# Fitting a Minibinder to a DUF2190 Family Protein

A tyrosine on one strand of the target, a DUF2190 family protein from unclassified Caudoviricetes, lay against phenylalanine and lysine side chains of a 78-residue minibinder.

Target sequence: MAKNLVYPRAEHISVPSPADVKSGDPVVVGTNDAGYAGVAIIDAANSYPVTLDLVGSWLIPVKEKVNAGQRVNVGTDGKLTTGAGKKWGVALEGSAAPGADAHVKPLGAF

Starting binder: SRELKRIFLEIFERGAKSGGKLSAKDRREAERLALENGEYSDDIGYFIFMNFLMFREKGFSYEEAMDKVADQFSFVFQ

Folding the sequences together gives this model.
Amino acid sequence: MAKNLVYPRAEHISVPSPADVKSGDPVVVGTNDAGYAGVAIIDAANSYPVTLDLVGSWLIPVKEKVNAGQRVNVGTDGKLTTGAGKKWGVALEGSAAPGADAHVKPLGAF
Amino acid sequence: SRELKRIFLEIFERGAKSGGKLSAKDRREAERLALENGEYSDDIGYFIFMNFLMFREKGFSYEEAMDKVADQFSFVFQ
């Protein structure tokens, strides 16, 4: 086995946080075109370690009502939206209403 | 608890001094302790250790880094 393994399977990783984040927040590290998306599992201040889930599915509010397969992004306010923002993930099922929790999954690396 | 933080710190100091890797025994013990004190399962003790190392890389002392991670994972260290 190679000696340089850091996170087995990399389902969760810790990186310097790109912002002040709270547990449960959707997080993008990188740019709209090159980065990775996950969910913070703990609180973290900007530049300090945040532990992100890259693969799970989560219940997170989305500003708009969503349908299964619809792309969701992180807006400048740090919330999920079907509008402009950093690429984050997809809705796995339709949501009940705008602002309701949606069953979503982050893209991981993109 | 302060006692739980001390126990984790002993484990994490060994890991830090062993090139940033916990022995298999220490990894299992950290996970056992994290599960006893929290509801989250899957490798949480390892995530605490990795964050501890990242705080150490920022220049925090062993004690300061332990305090930082105990705050982040307060549901374990109640």

That tyrosine, Tyr48, belonged to a surface of strands and loops met mainly by the binder's third helix. All structures and binding outcomes here were computed, and none was measured. Each mutant carried swaps in the binder and was compared with the incumbent, the best design up to that point.

## R27K + Y40H + F73L

Binder Phe73 rested on target Ile42, while binder Arg27 grazed target Pro8 and binder Tyr40 had no steady partner. The mutant was classified as strongly affinity-reducing in the prediction. No reliable bound arrangement emerged, so poorer coverage of Ile42 by the smaller leucine was only one possible cause.

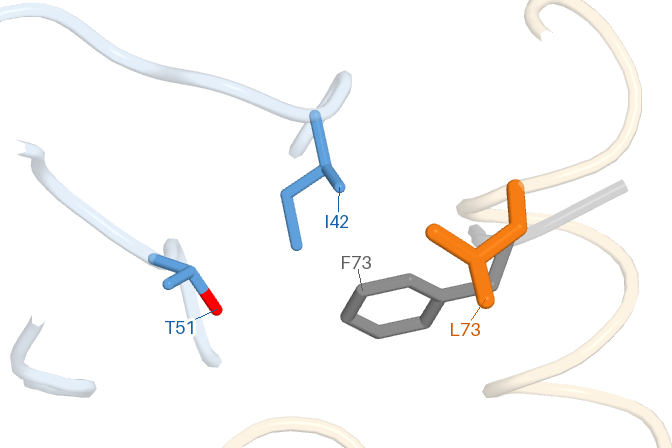
F73L is shown near target Ile42 and Thr51, with the old side chain gray, the new one orange and target residues blue. These views use one predicted model apiece and draw its polar contacts as dashes; the text goes by what most predictions agree on, which may be fewer bonds.

## R27K + M54L

The peripheral Arg27 swap recurred with one at Met54, which stretched from helix 3 across target Ser14, Val15, Pro16 and Pro49. Predicted affinity stood far below the incumbent's, and the binder could not be placed confidently. Branched leucine may have fitted this patch less well than flexible methionine.

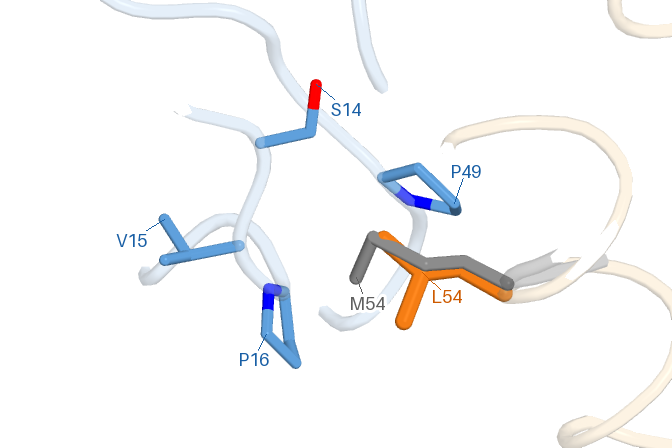
M54L is shown with target Ser14, Val15, Pro16 and Pro49.

## K21E + F75L

In the binder's loops, Lys21 hydrogen-bonded to the backbone of target Lys3, and Phe75 brushed target Ile42. Against the target, this mutant was predicted to perform worse than the incumbent. Its contacts were uncertain, but glutamate's inability to donate that hydrogen bond could have contributed.

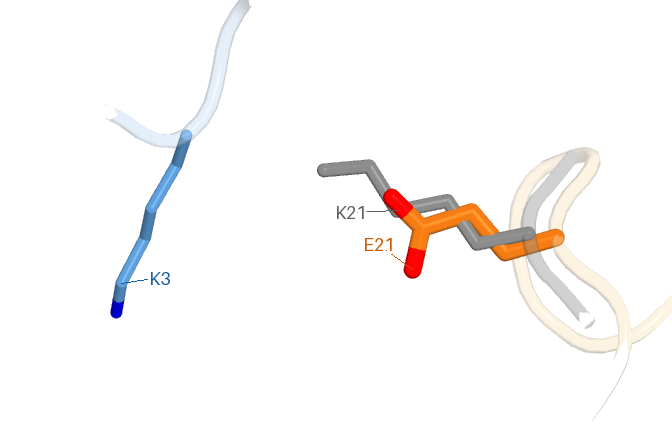
K21E is shown beside target Lys3.

## K21E + M50L + F55R

Besides Lys21, this mutant replaced two helix 3 residues: Met50, against target Tyr7, and Phe55, against target Tyr48 and Pro49. In the model it looked like a far worse binder than the incumbent and found no convincing position. Putting charged arginine against those rings may have been costly.

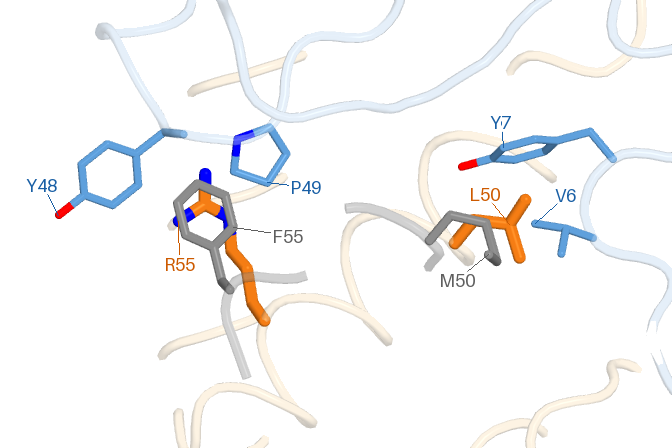
F55R and M50L are shown with target Val6, Tyr7, Tyr48 and Pro49.

## D43W + F73E + F75M

Binder Asp43, in helix 3, formed a salt bridge with target Arg9; binder Phe73 and, faintly, Phe75 touched target Ile42. The computed classification was strongly affinity-reducing, with no dependable complex. Removing a charge pair and setting a carboxylate beside isoleucine were both plausible penalties.

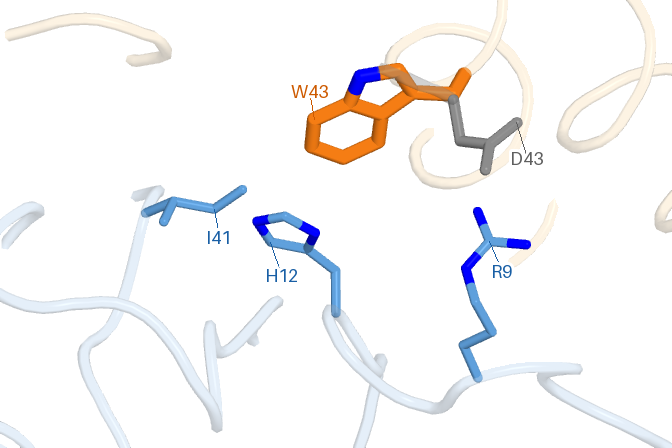
D43W is shown with target Arg9, His12 and Ile41.

## K21E + M54W

These swaps altered Lys21, bonded to target Lys3, and Met54, lying against the target's Pro16 and Pro49 patch. Expected affinity stood below the incumbent's, and the binding geometry was unresolved. Tryptophan may have been too bulky, although K21E had also appeared in other losing mutants.

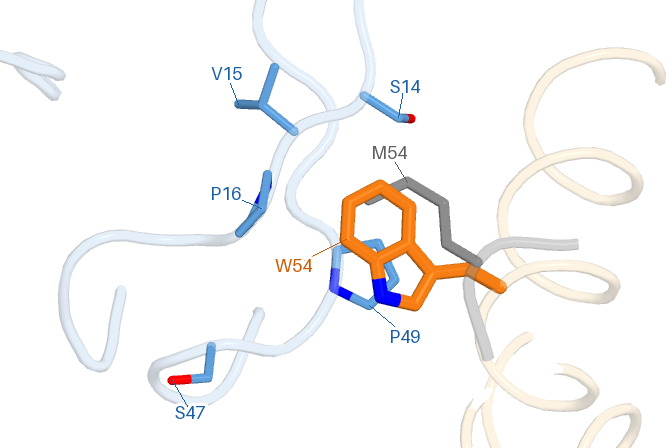
M54W is shown with target Ser14, Val15, Pro16, Ser47 and Pro49.

## Y46R + F55Q + F73Y

Binder Tyr46, in helix 3, leaned on target Tyr7 and hydrogen-bonded to the target's Val6 backbone. Binder Phe55 covered target Tyr48 and Pro49, and binder Phe73 covered target Ile42. The mutant was predicted to perform far worse than the incumbent. No trustworthy complex resulted, perhaps because all three replacements made packing positions more polar.

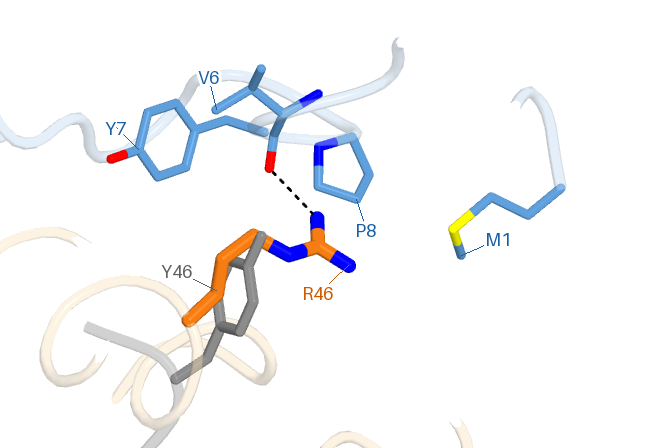
Y46R is shown with target Met1, Val6, Tyr7 and Pro8.

## K58Q + F60Y + F73L

Binder Lys58 and Phe60 both touched target Tyr48, the lysine also bonding to the target's Ser47 backbone; binder Phe73 met target Ile42. The mutant looked like a much worse binder in the prediction, and its placement was uncertain. Disturbed packing at either target residue could have been responsible. The starting design remained the incumbent.

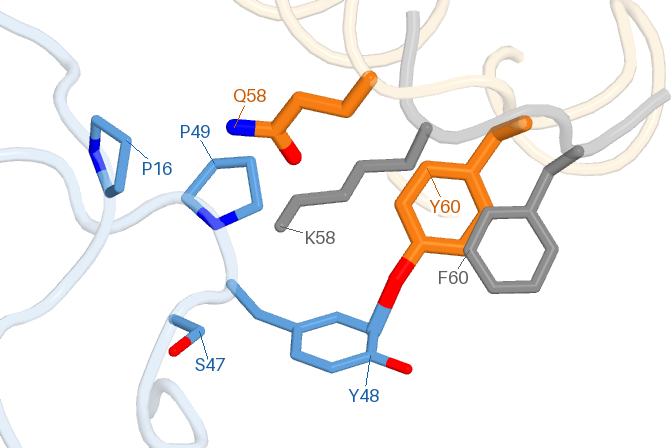
K58Q and F60Y are shown with target Pro16, Ser47, Tyr48 and Pro49.

## E10K + F47I + K58F

Binder Glu10, in helix 1, had no stable target contact. In helix 3, Phe47 lay on target His12 and Thr51, and Lys58 met target Ser47 and Tyr48. The mutant was computed to be affinity-enhancing and became the incumbent, carrying all three swaps forward.

Ile47 kept the old contacts and added target Tyr7. Binder Asp43 now touched and hydrogen-bonded to target His12, while binder Asp42 paired with target Arg9. Phe58 gave up the backbone bond but stayed against Tyr48, and Lys10 found no partner. Compact isoleucine may have let the helix settle closer, and phenylalanine probably suited the tyrosine ring, but no swap was tested alone.

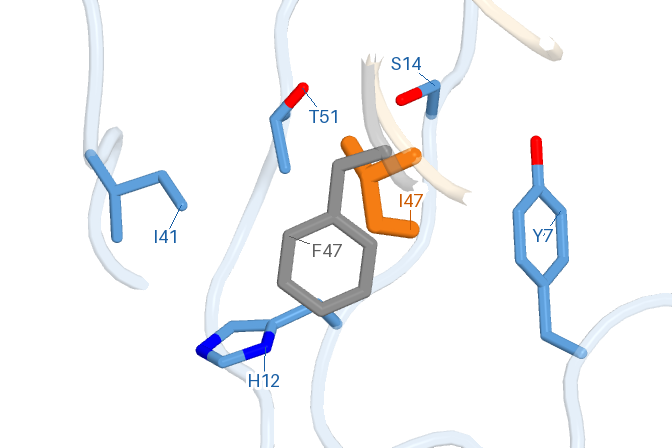
F47I is shown with target Tyr7, His12, Ser14, Ile41 and Thr51.

## N37Y + Q72K

Asn37, in binder helix 2, lacked a steady partner, whereas Gln72, in helix 4, touched target Ile42 and hydrogen-bonded to the target's Pro49 backbone. Predicted affinity fell far below the new incumbent's, with no credible bound arrangement. Lysine may have been unable to reproduce the amide's bond.

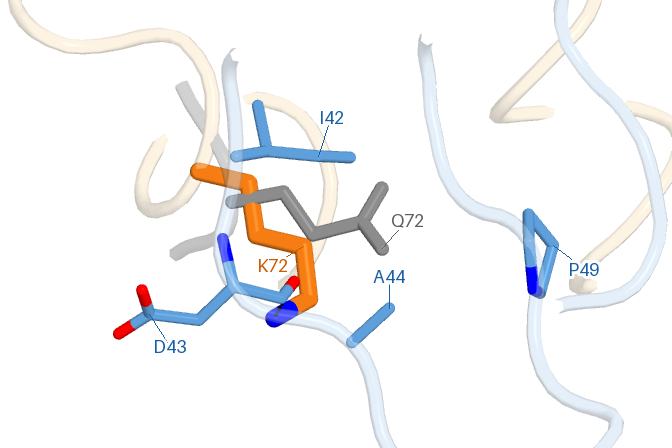
Q72K is shown with target Ile42, Asp43, Ala44 and Pro49.

## I44Q + I47N + F58L

Along binder helix 3, Ile44 skimmed target Ile41, Ile47 met target Tyr7, His12 and Thr51, and Phe58 met target Tyr48. The mutant was predicted to perform worse than the incumbent.

Gln44 made no lasting contact, and Leu58 stayed on Tyr48. Asn47 kept Thr51 and bonded to the His12 backbone but lost Tyr7, while binder Asp43 released His12. Binder Gln72 gained a bond to the backbone of the target's own Asp43. The new hydrogen bonds apparently did not repay the lost contacts.

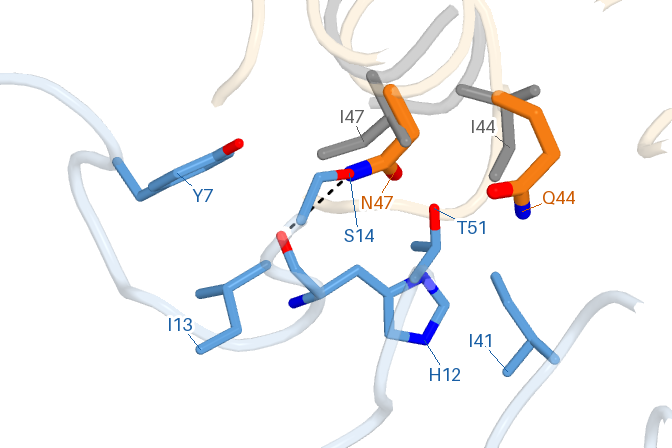
I47N and I44Q are shown with target Tyr7, His12, Ile13, Ser14, Ile41 and Thr51.

## Y40I + M50R + Q72R

In the incumbent, Tyr40 lay against target Ile41, Met50 against target Tyr7, and Gln72 against target Ile42 and Pro49. The modelled mutant looked like a far worse binder and had no well-defined placement. Two bulky, charged arginines may have been hard to accommodate at packed positions.

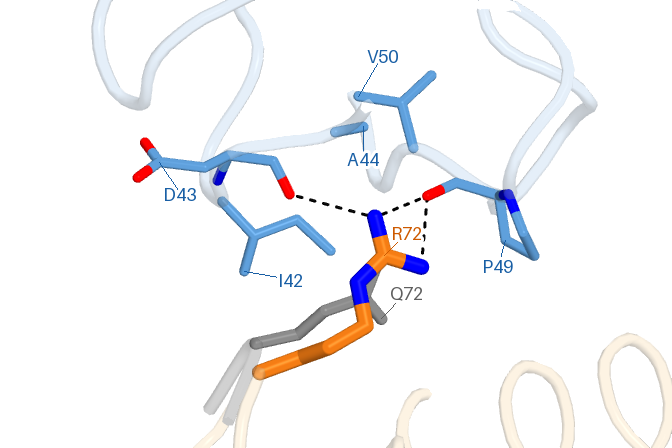
Q72R is shown with target Ile42, Asp43, Ala44, Pro49 and Val50.

## D42W + D43T + I47Y

The binder's loop residue Asp42 paired with target Arg9, and its Asp43 and Ile47 both engaged target His12. The predicted classification was strongly affinity-reducing. New contacts could not be assigned, but losing both carboxylates or crowding His12 with tyrosine could have hurt.

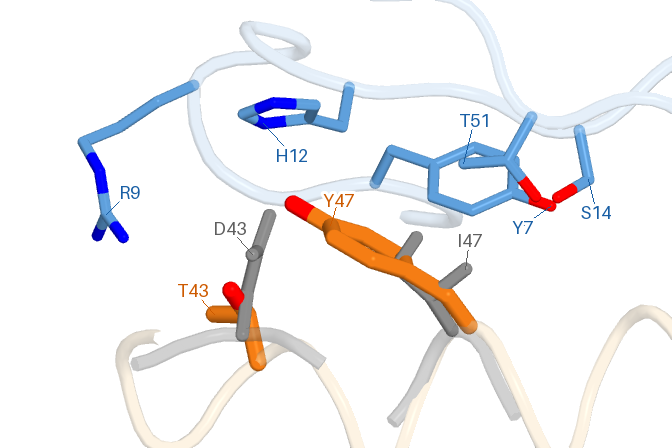
I47Y and D43T are shown with target Tyr7, Arg9, His12, Ser14 and Thr51.

## D43T + I47L

This mutant spared binder Asp42 and changed only Asp43 and Ile47, the partners of target His12. Computed affinity stood far below the incumbent's. Thr43 held no steady contact, and Leu47 kept target His12 and Thr51 but missed Tyr7. The lost hydrogen bond, leucine's different branching, or both probably mattered.

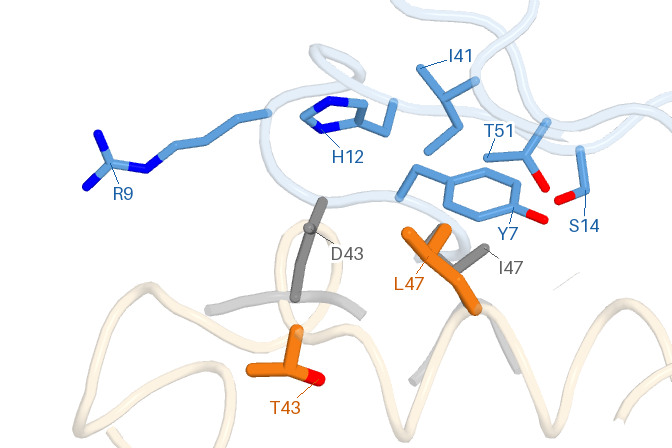
I47L and D43T are shown with target Tyr7, Arg9, His12, Ser14, Ile41 and Thr51.

## I47F + F58L + A70S

Binder Ile47, on target Tyr7, His12 and Thr51, reverted to phenylalanine. Binder Phe58, on target Tyr48, also changed, as did Ala70, which had no steady partner. The mutant was predicted to perform far worse than the incumbent.

Phe47 kept those contacts and added target Ile13. Binder Leu58 and Lys68 touched Tyr48, and binder Gln72 bonded to the target's Asp43 backbone. Yet binder Asp43 again lost target His12, suggesting that this pairing, or the ring at position 58, outweighed the additions.

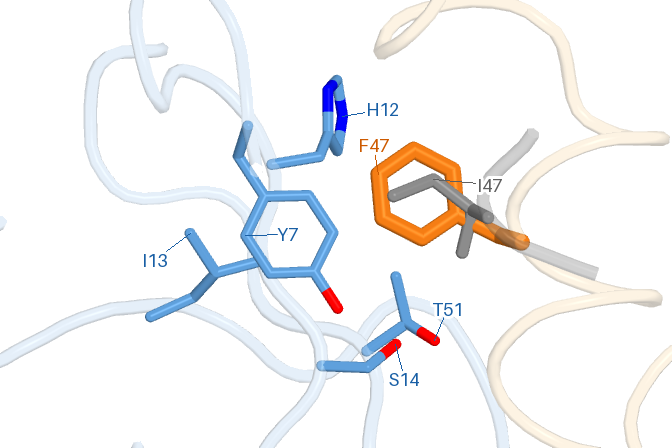
I47F is shown with target Tyr7, His12, Ile13, Ser14 and Thr51.

## D42T + Y46A + F58I

On the binder, Asp42 paired with target Arg9, Tyr46 engaged target Val6 and Tyr7, and Phe58 met target Tyr48. In the prediction, the mutant looked like a much worse binder than the incumbent.

Thr42 hydrogen-bonded to Arg9 and Ile58 still reached Tyr48, but Ala46 had no stable contact. Binder Asp43 left target His12 for a salt bridge with Arg9. Removing the tyrosine's packing and backbone bond was a likely contributor.

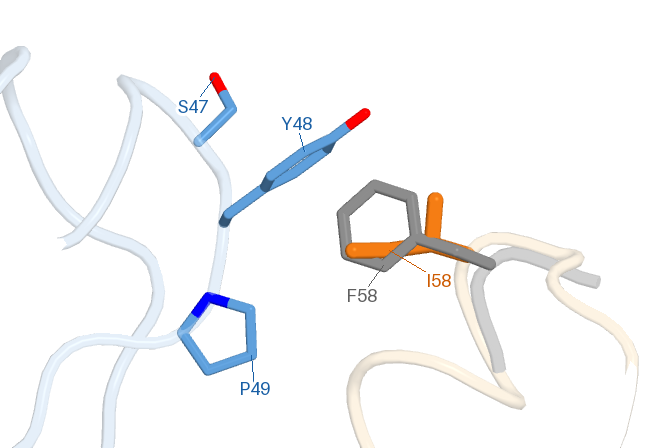
F58I is shown with target Ser47, Tyr48 and Pro49.

## E39A + E57A

Neither Glu39, in a binder loop, nor Glu57, in helix 3, touched the target consistently. The computed classification was affinity-enhancing, and both swaps were kept. The alanines made no steady contacts either, so contacts did not explain the gain. Reduced negative charge or alanine's preference for helices might have helped.

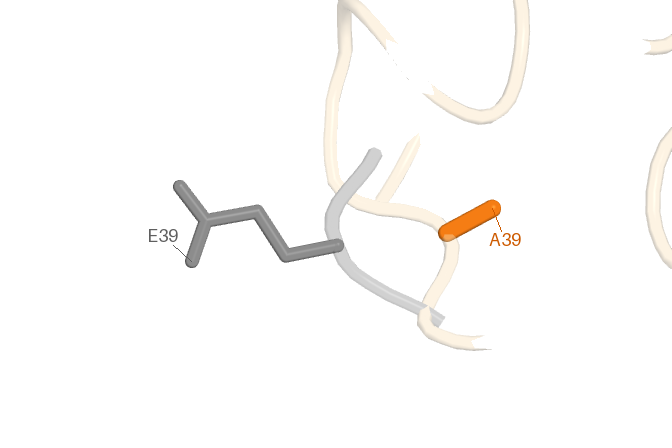
E39A is shown with no target residue near enough to draw.

## What the target wants from a binder

The best design combined E10K + E39A + F47I + E57A + K58F. Its interface was modelled confidently, and it was predicted to bind far better than the start.

Final binder: SRELKRIFLKIFERGAKSGGKLSAKDRREAERLALENGAYSDDIGYIIFMNFLMFRAFGFSYEEAMDKVADQFSFVFQ

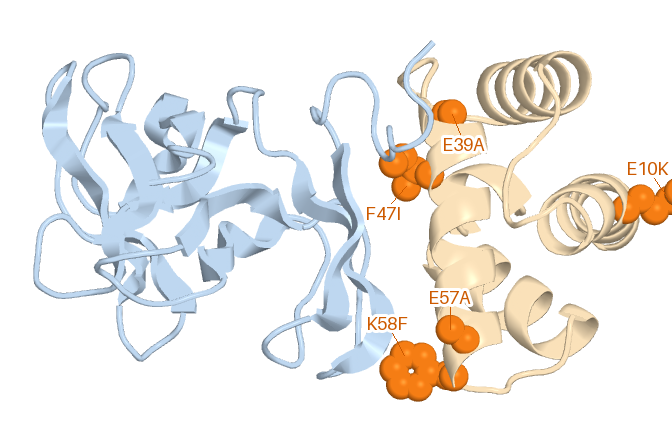
The whole final complex is shown with the target pale blue, the binder pale orange and side chains that differ from the start as orange spheres.

The predictions favored a largely hydrophobic face on binder helix 3: Tyr46 and Met50 against target Tyr7, compact Ile47 against target Tyr7, His12 and Thr51, and flexible Met54 across target Pro16 and Pro49. The binder's aromatic Phe55, Phe58 and Phe60 gathered at target Tyr48, and its Phe73 covered target Ile42.

The favored polar contacts joined binder Asp42 to target Arg9, binder Asp43 to target His12, and binder Gln72 to the target's Pro49 backbone. Binder Asn51 bonded to target Ser14 and Thr51 but was never varied.

The predictions disfavored introducing charges at packing positions, trimming the interface's aromatic rings other than that at position 47, and separating binder Asp43 from target His12. Because every mutant combined swaps, these preferences for individual positions remained inferences.